# Side-chain replacements in a nanobody against a Campylobacterota copper-binding protein

The binder covers a surface made mostly of loops, where acidic side chains lie among nonpolar ones. This surface belongs to a copper-binding protein of the plastocyanin/azurin family from Campylobacterota, and the binder is a 117-residue nanobody (VHH).

Target sequence: MKKRVSLLLATAAIAASVYAKDYVVVQKNKSFNPNHLKVKVGDRIIFKNDDGFAHNAFSDSEADEFDIGMQKPGQDVAVTMKKPGKVEVECAIHPNMHLTIEVEK

Starting binder sequence: QLQLVESGGGLVQAGGSLRLSCTASGSTNIMGWFRQGPGKEREFVASIMIHFDIIYYVDSVKGRFTISRDNAKNTLYLQMNSLKSEDTAVYYCAARQKIGDIATYHWGKGTRVTVSS

Predicted starting complex, target first:
């Protein structure tokens, strides 16, 4: 009984790791597209710079803090969502760019 | 309301230098410079993320322009060296202020830089 429960928990953890999803956010015309996402803890956001100039994506939200740095044209950068909560993403280069990510457990 | 006051613009010959200043009336967490040339849209020049001390430049000014900050004076600087005619623009200071979870962006009125041949 305990051995089978432990194996099920280990299998569920491995299965969850295998099923983590990638979400593409395109940065074009000084905008995030989509500009709103619902994802789960462990999912990745892939920021794709599809403009001819540099971009950035950062968050100083308590749920998930990150800064992907200077993002050259055509450069993709992935960020893993680590905590549930509301994550507001901005570009440090272009003040009007904003993305809201709702991160669920 | 956060106020941003720029100074230091002027007329300079190509190859010359200018230093722009921007003083903020309150705390900020990002400050930067943008410019708008004749008949062009406003474009990014340089910024500093104050908490992280991370600096960004547009490629066309790398090696020629240096951004810096005096935290005690709430003042952002842009040292512009080896100026070119294509650097002619109105230069705007911009700042992000975050109070709690709310971020707002603020702009100065601009300072004109003219680079002559």
């Amino acid at each position: 009984m305990k051995k089978r429960v432990s194996l099920l928990l280990a299998t569920a953890a491995i299965a969850a790791s295998v099923y983590a999803k990638d979400y593409v956010v395109v940065q074009k015309n000084k905008s995030f597209n989509p500009n709103h996402l619902k994802v789960k803890v462990g999912d990745r956001i892939i920021f794709k710079n599809d403009d001819g100039f540099a971009h950035n994506a950062f968050s100083d939200s308590e749920a998930d803090e990150f800064d992907i740095g200077m993002q050259k044209p055509g450069q993709d950068v992935a960020v893993t969502m680590k905590k549930p909560g509301k994550v507001e993403v901005e570009c440090a280069i272009h003040p009007n760019m904003h993305l809201t990510i709702e991160v669920e457990k | 309301q956060l106020q941003l006051v720029e100074s230091g613009g002027g007329l300079v010959q190509a190859g010359g230098s200018l230093r722009l200043s921007c003083t903020a009336s309150g705390s900020t967490n990002i400050m930067g410079w943008f410019r708008q040339g004749p008949g062009k849209e406003r474009e990014f020049v340089a910024s500093i993320m104050i908490h992280f001390d991370i600096i960004y430049y547009v490629d066309s000014v790398k090696g020629r322009f240096t951004i810096s900050r005096d935290n005690a004076k709430n003042t952002l600087y842009l040292q512009m060296n080896s100026l070119k005619s294509e650097d002619t623009a109105v230069y705007y200071c911009a700042a992000r202020q975050k109070i709690g979870d709310i971020a707002t962006y603020h702009w100065g009125k601009g300072t004109r830089v003219t680079v002559s041949s």

All structures and binding changes described here are computed, and none is measured in the laboratory. Numbering is sequential along each chain and follows no antibody scheme. Residues belong to the binder unless assigned to the target. Each mutant is made from the running best and compared with it.

## 1. Tryptophan in place of Tyr105

Tryptophan in place of Tyr105 has a predicted binding advantage over the starting design and is carried forward. Tyrosine hydrogen-bonds to target Glu90 and rests against target Pro95, whereas tryptophan keeps only the proline contact. Its broader ring may cover the proline well enough to outweigh the lost bond.

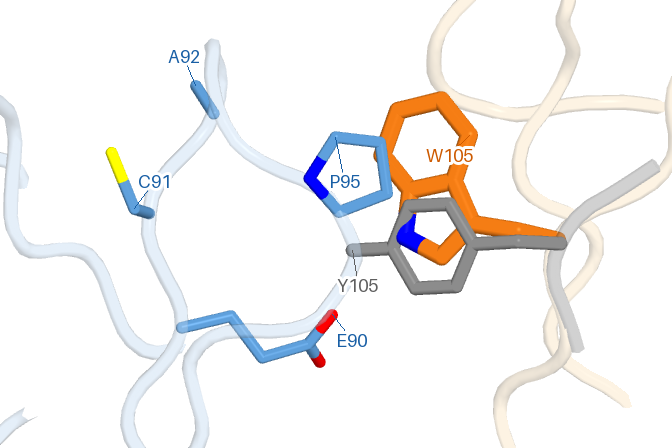
Tryptophan (orange) in place of Tyr105 (gray), with target Glu90, Ala92 and Pro95 (blue). These views use one predicted model apiece and draw its polar contacts as dashes; the text counts only contacts that most of the models share.

## 2. Arginine in place of Tyr56

Arginine is modeled in place of Tyr56 and appears to enhance binding, so it joins the running best. Tyrosine hydrogen-bonds to target Asp67 and lies against target Gly69, Met70, Ala92 and Ile93. Arginine retains the methionine contact and forms a salt bridge with the aspartate, which probably compensates for the reduced packing.

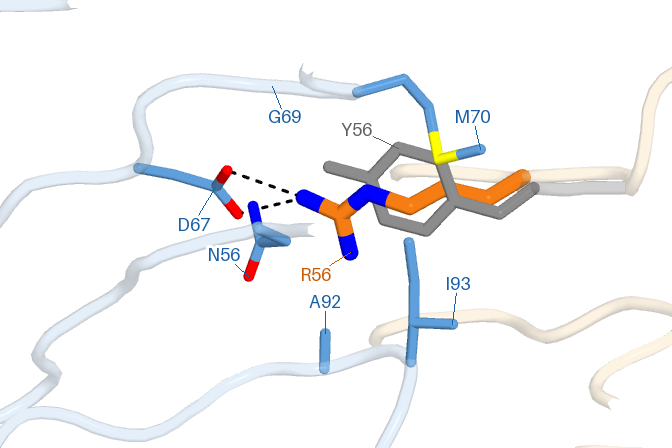
Arginine in place of Tyr56, with target Asp67, Gly69, Met70, Ala92 and Ile93.

## 3. Lysine in place of Ile54

With lysine in place of Ile54, the binder is expected to bind about the same, and the running best stands. Isoleucine only grazes target Asp67, while lysine forms a salt bridge with it. Arg56 already pairs with that carboxylate, so another positive charge may add little.

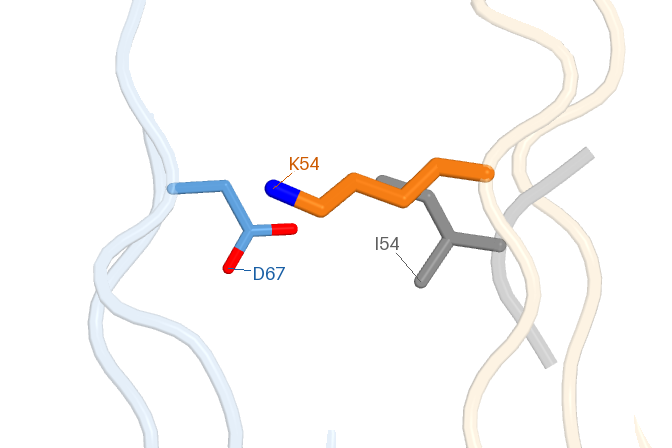
Lysine in place of Ile54, with target Asp67.

## 4. Asparagine in place of Arg56

In the mutant with asparagine in place of Arg56, predicted recognition of the target is far poorer. Asparagine contacts target Met70 and Ile93, but the salt bridge to target Asp67 is gone, a likely cause of the decline. Elsewhere, Met49 meets target Ala92 and Trp107 leaves target Pro95.

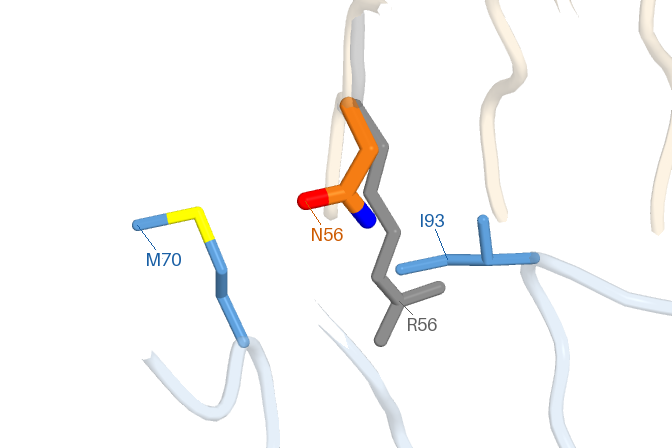
Asparagine in place of Arg56, with target Met70 and Ile93 and the previous binder overlaid on the new pose.

## 5. Valine in place of Thr28

With valine in place of Thr28, the modeled binder may well bind much as before, and threonine stays. Neither residue contacts the target consistently, which fits the indifference to exchanging a hydroxyl for a methyl group.

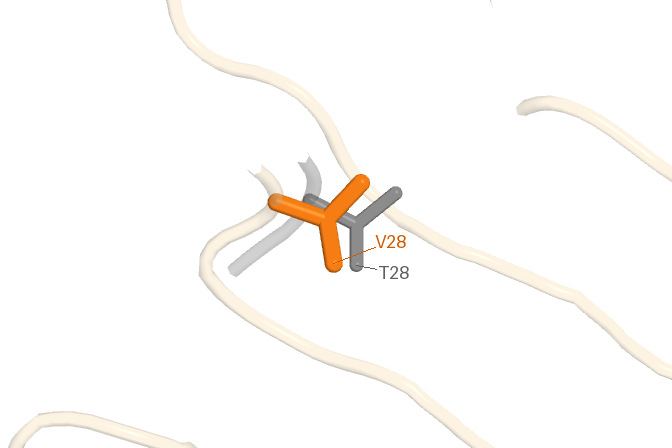
Valine in place of Thr28, with no target residue near enough to show.

## 6. Glycine in place of Arg56

Glycine in place of Arg56 leaves the predicted advantage with the running best. Lacking a side chain, it loses the salt bridge to target Asp67 and only brushes target Met70. Met49 gains contact with the aspartate, apparently too little to compensate.

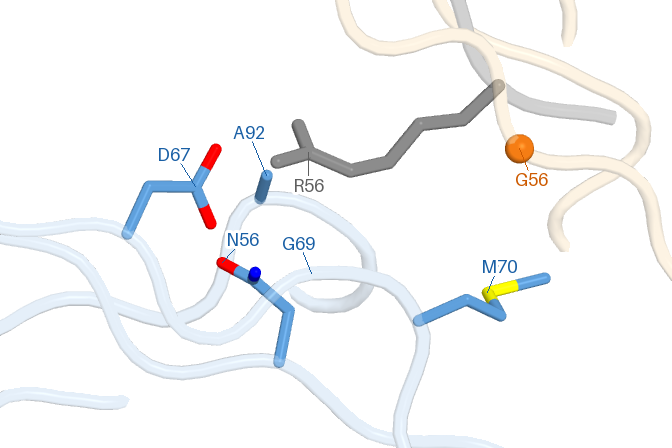
Glycine in place of Arg56, with target Asp67, Gly69 and Met70.

## 7. Aspartate in place of Asn29 and leucine in place of Ile54

Modeled together, aspartate in place of Asn29 and leucine in place of Ile54 appear to impair binding severely. At position 29, a hydrogen bond to target Asp60 gives way to a negative charge beside that carboxylate. Leucine, like isoleucine, scarcely reaches target Asp67.

Arg56 also leaves target Met70, Arg96 leaves target Phe58, and Lys98 loses its bond to the backbone of target Asp60, a residue that Phe52 now touches. Charge repulsion is a plausible cause, but neither replacement is tested alone.

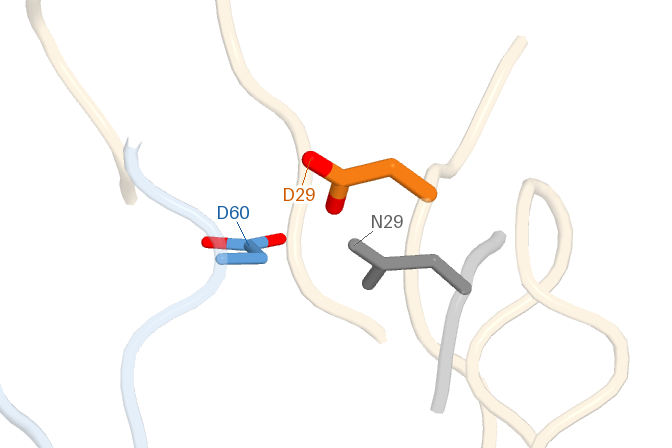
Aspartate in place of Asn29, with target Asp60.

## 8. Tyrosine in place of Lys98

With tyrosine in place of Lys98, the binder is expected to bind far worse. Lysine lies against target Asp60, hydrogen-bonds to its backbone and pairs with its charge. Tyrosine still touches and hydrogen-bonds to this residue, and Arg56 gains contact with target Ala92, so the missing salt bridge and backbone bond probably explain the loss.

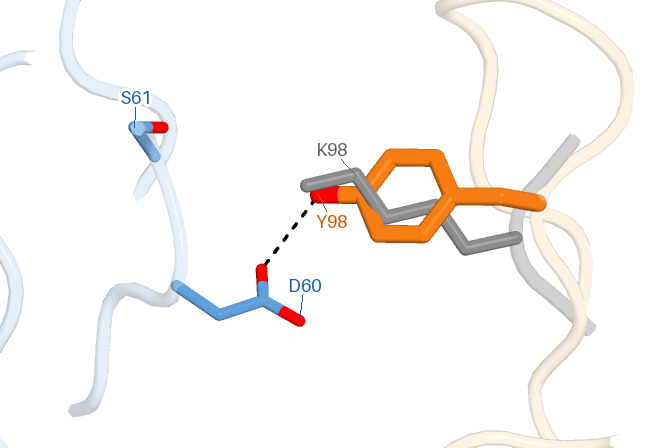
Tyrosine in place of Lys98, with target Asp60 and Ser61.

## 9. Histidine in place of Arg96

In the mutant with histidine in place of Arg96, computed recognition is far poorer. Arginine rests on target Phe58 and forms salt bridges with target Asp60 and Glu90. Histidine touches the phenylalanine and the glutamate and hydrogen-bonds to the latter, while Phe52 picks up target Glu65. A shorter, mostly neutral side chain seems unable to replace the charge pairing.

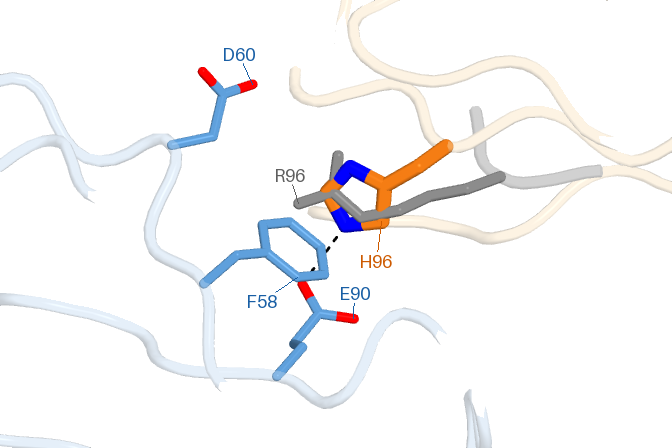
Histidine in place of Arg96, with target Phe58, Asp60 and Glu90.

## 10. Valine in place of Arg96

With valine in place of Arg96, the binder is predicted to bind far less avidly. The complex cannot be modeled reliably, so its contacts are unknown. Valine has neither the reach nor the charge for arginine's salt bridges to target Asp60 and Glu90, which may be the reason.

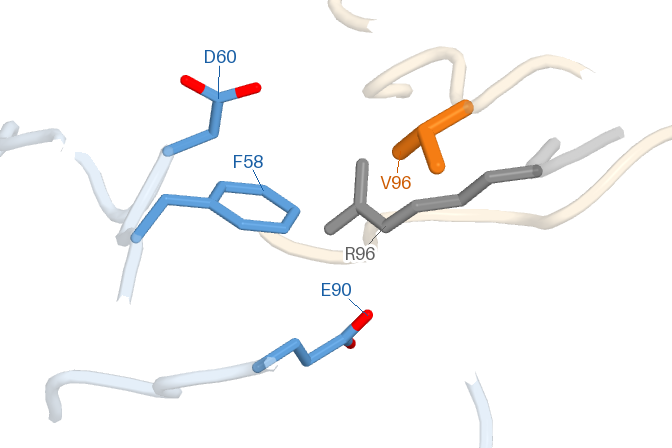
Valine in place of Arg96, with target Phe58, Asp60 and Glu90.

## 11. Leucine in place of Trp105

Leucine in place of Trp105 leaves a large predicted advantage with the running best. Tryptophan sits against target Pro95, while the mutant's placement is too uncertain to assign contacts. Aromatic faces stack well on proline rings, and branched leucine may be a poor substitute.

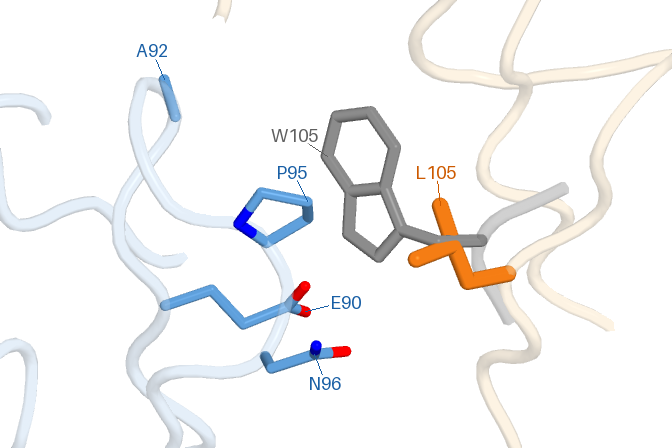
Leucine in place of Trp105, with target Glu90, Ala92 and Pro95.

## 12. Threonine in place of Asn29

Threonine is modeled in place of Asn29 and appears to enhance binding, making this mutant the running best. Asparagine hydrogen-bonds to target Asp60, whereas threonine has no persistent partner on the target. The contacts do not explain the gain.

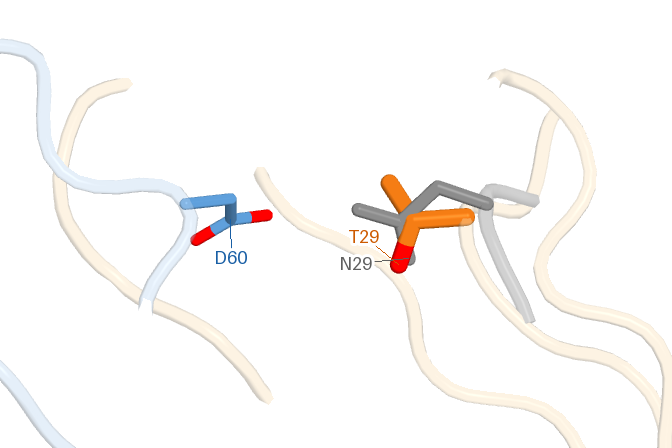
Threonine in place of Asn29, with target Asp60.

## 13. Valine in place of Met49

With valine in place of Met49, the binder is expected to bind worse. The long, flexible methionine reaches the ring of target Phe58. Valine makes no lasting target contact, presumably because it is too short.

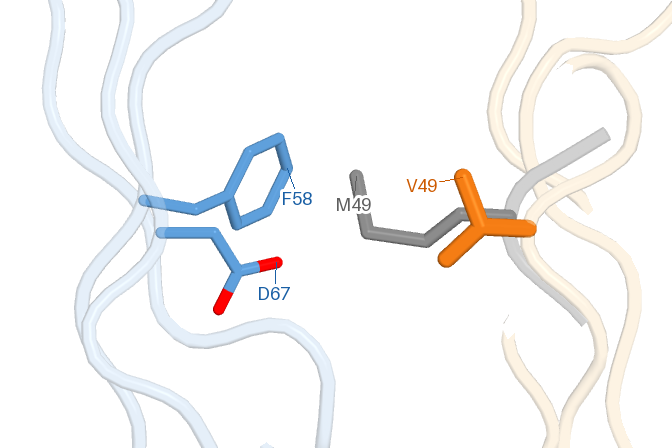
Valine in place of Met49, with target Phe58 and Asp67.

## 14. Leucine in place of Trp105, alongside Thr29

In the mutant with leucine in place of Trp105, now alongside Thr29, predicted recognition is again far poorer. Leucine touches target Pro95 as tryptophan does, and Phe52 gains target Glu65. However, Phe34 leaves target Ile93, and Lys98 loses its packing and backbone bond with target Asp60. The larger ring may help seat the wider interface.

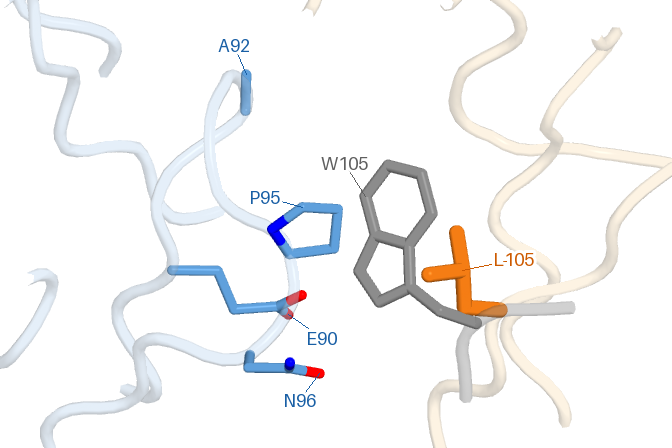
Leucine in place of Trp105, with target Glu90, Ala92, Pro95 and Asn96.

## 15. Asparagine in place of Arg96 and glutamate in place of Trp105

With asparagine in place of Arg96 and glutamate in place of Trp105, the binder is predicted to bind far less avidly. No dependable pose emerges. The replacements remove both the charge that pairs with target Asp60 and Glu90 and the ring that covers target Pro95, and their effects cannot be separated.

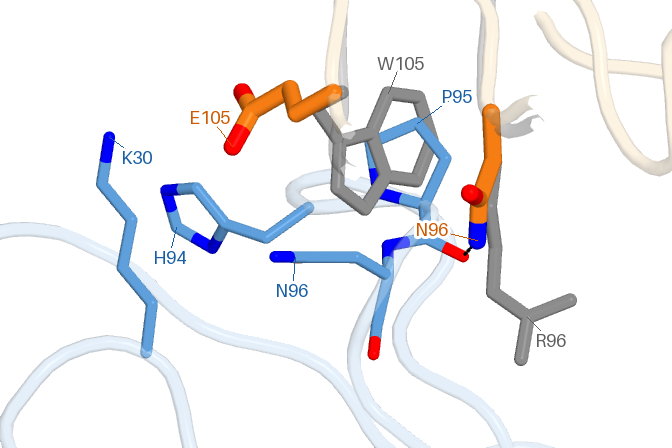
Asparagine in place of Arg96 and glutamate in place of Trp105, with target Lys30, His94 and Pro95 and the previous binder overlaid on the new pose.

## 16. Serine in place of Arg96

Serine in place of Arg96 is at a large predicted disadvantage against the running best. Its position on the target is unresolved. A small, neutral residue presumably cannot reproduce arginine's packing against target Phe58 and Glu90 or its salt bridges to target Asp60 and Glu90.

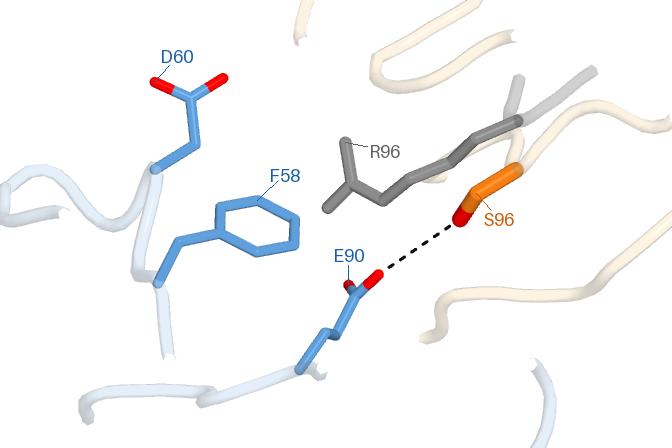
Serine in place of Arg96, with target Phe58, Asp60 and Glu90.

## 17. Lysine in place of Ile54 and tyrosine in place of Arg56

Modeled together, lysine in place of Ile54 and tyrosine in place of Arg56 appear to enhance binding, and both are carried forward. Position 54 goes from resting against target Asp67 to hydrogen-bonding with its backbone. Tyrosine exchanges arginine's salt bridge to that aspartate for a hydrogen bond, keeps target Met70, and adds packing against target Asp67 and Gly69. Met49 also gains target Ala92, and His51 touches and hydrogen-bonds to target Glu65.

In earlier backgrounds, Lys54 alone ties and Tyr56 trails arginine. The pair may therefore be complementary, with lysine supplying a nearby positive charge and tyrosine the broader contact.

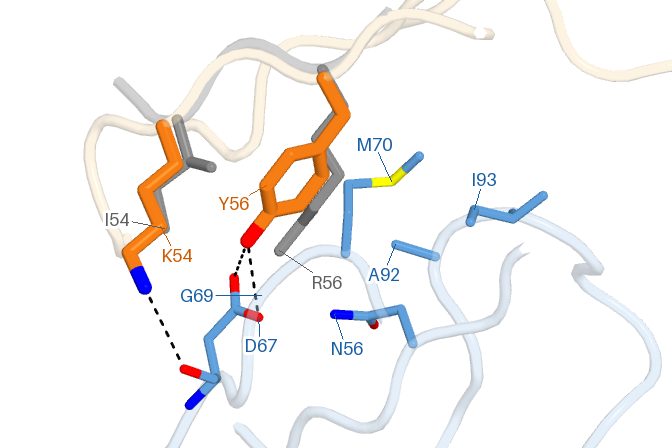
Lysine in place of Ile54 and tyrosine in place of Arg56, with target Asp67, Gly69 and Met70.

## 18. Threonine in place of Phe52

With threonine in place of Phe52, the binder is expected to bind worse. Phenylalanine lies against target Phe58, Phe66 and Asp67, none of which threonine holds. Met49 also loses target Ala92 and His51 loses target Glu65, suggesting that the ring supports its neighbors' contacts.

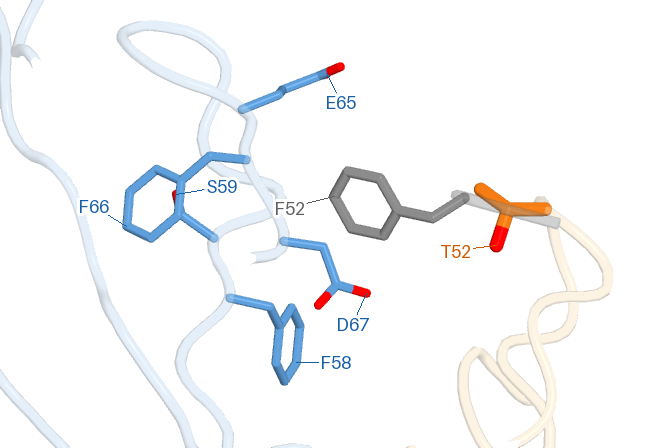
Threonine in place of Phe52, with target Phe58, Glu65, Phe66 and Asp67.

## 19. Arginine in place of Met49

In the mutant with arginine in place of Met49, computed recognition is far poorer. Arginine keeps target Phe58, loses target Ala92 and forms a salt bridge with target Asp67. Ile30 and Tyr56 now touch that alanine and Lys54 presses against the aspartate, but Glu41 loses its salt bridge to target Lys30 and His51 parts from target Glu65. A bulky charge in this partly nonpolar site may shift the binder at the expense of other contacts.

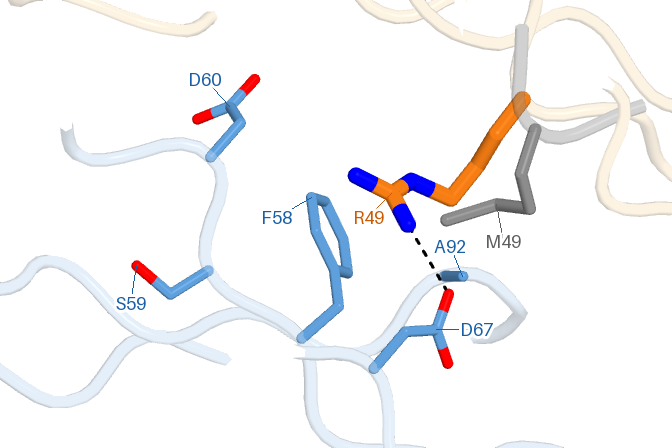
Arginine in place of Met49, with target Phe58, Asp67 and Ala92.

## The resulting design and the target's preferences

Mutant 17 is the best overall and is predicted to bind far better than the starting design, from which it differs by Thr29, Lys54 and Trp105. Its interface is modeled with confidence.

Final binder sequence: QLQLVESGGGLVQAGGSLRLSCTASGSTTIMGWFRQGPGKEREFVASIMIHFDKIYYVDSVKGRFTISRDNAKNTLYLQMNSLKSEDTAVYYCAARQKIGDIATWHWGKGTRVTVSS

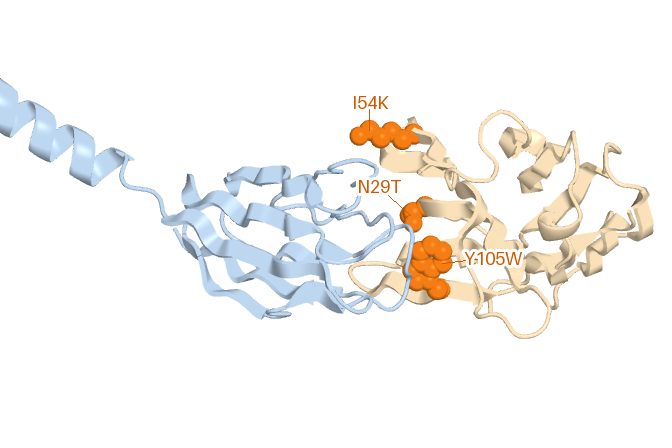
The final complex, with the target pale blue, the binder pale orange and the side chains that differ from the start as orange spheres.

The predictions favor long, positively charged side chains facing the target's acids: Arg96 for target Asp60 and Glu90, and Lys98 for target Asp60. Near target Asp67 they favor Lys54 together with Tyr56, or arginine at 56 when position 54 is isoleucine. The nonpolar surface is best served by large side chains, with Trp105 on target Pro95, Phe52 against target Phe58 and Phe66, and Met49 reaching target Phe58 and Ala92. Threonine is preferred to asparagine at 29 for no evident reason, and position 28 tolerates valine.

The predictions disfavor neutral residues at 96 or 98, asparagine or glycine at 56, and smaller side chains at 49, 52 or 105. An acid at 29 is also suspect, though the evidence comes only from a double mutant. Positive charge is favored only where it fits, since arginine at 49 gains a salt bridge yet is predicted to bind far worse.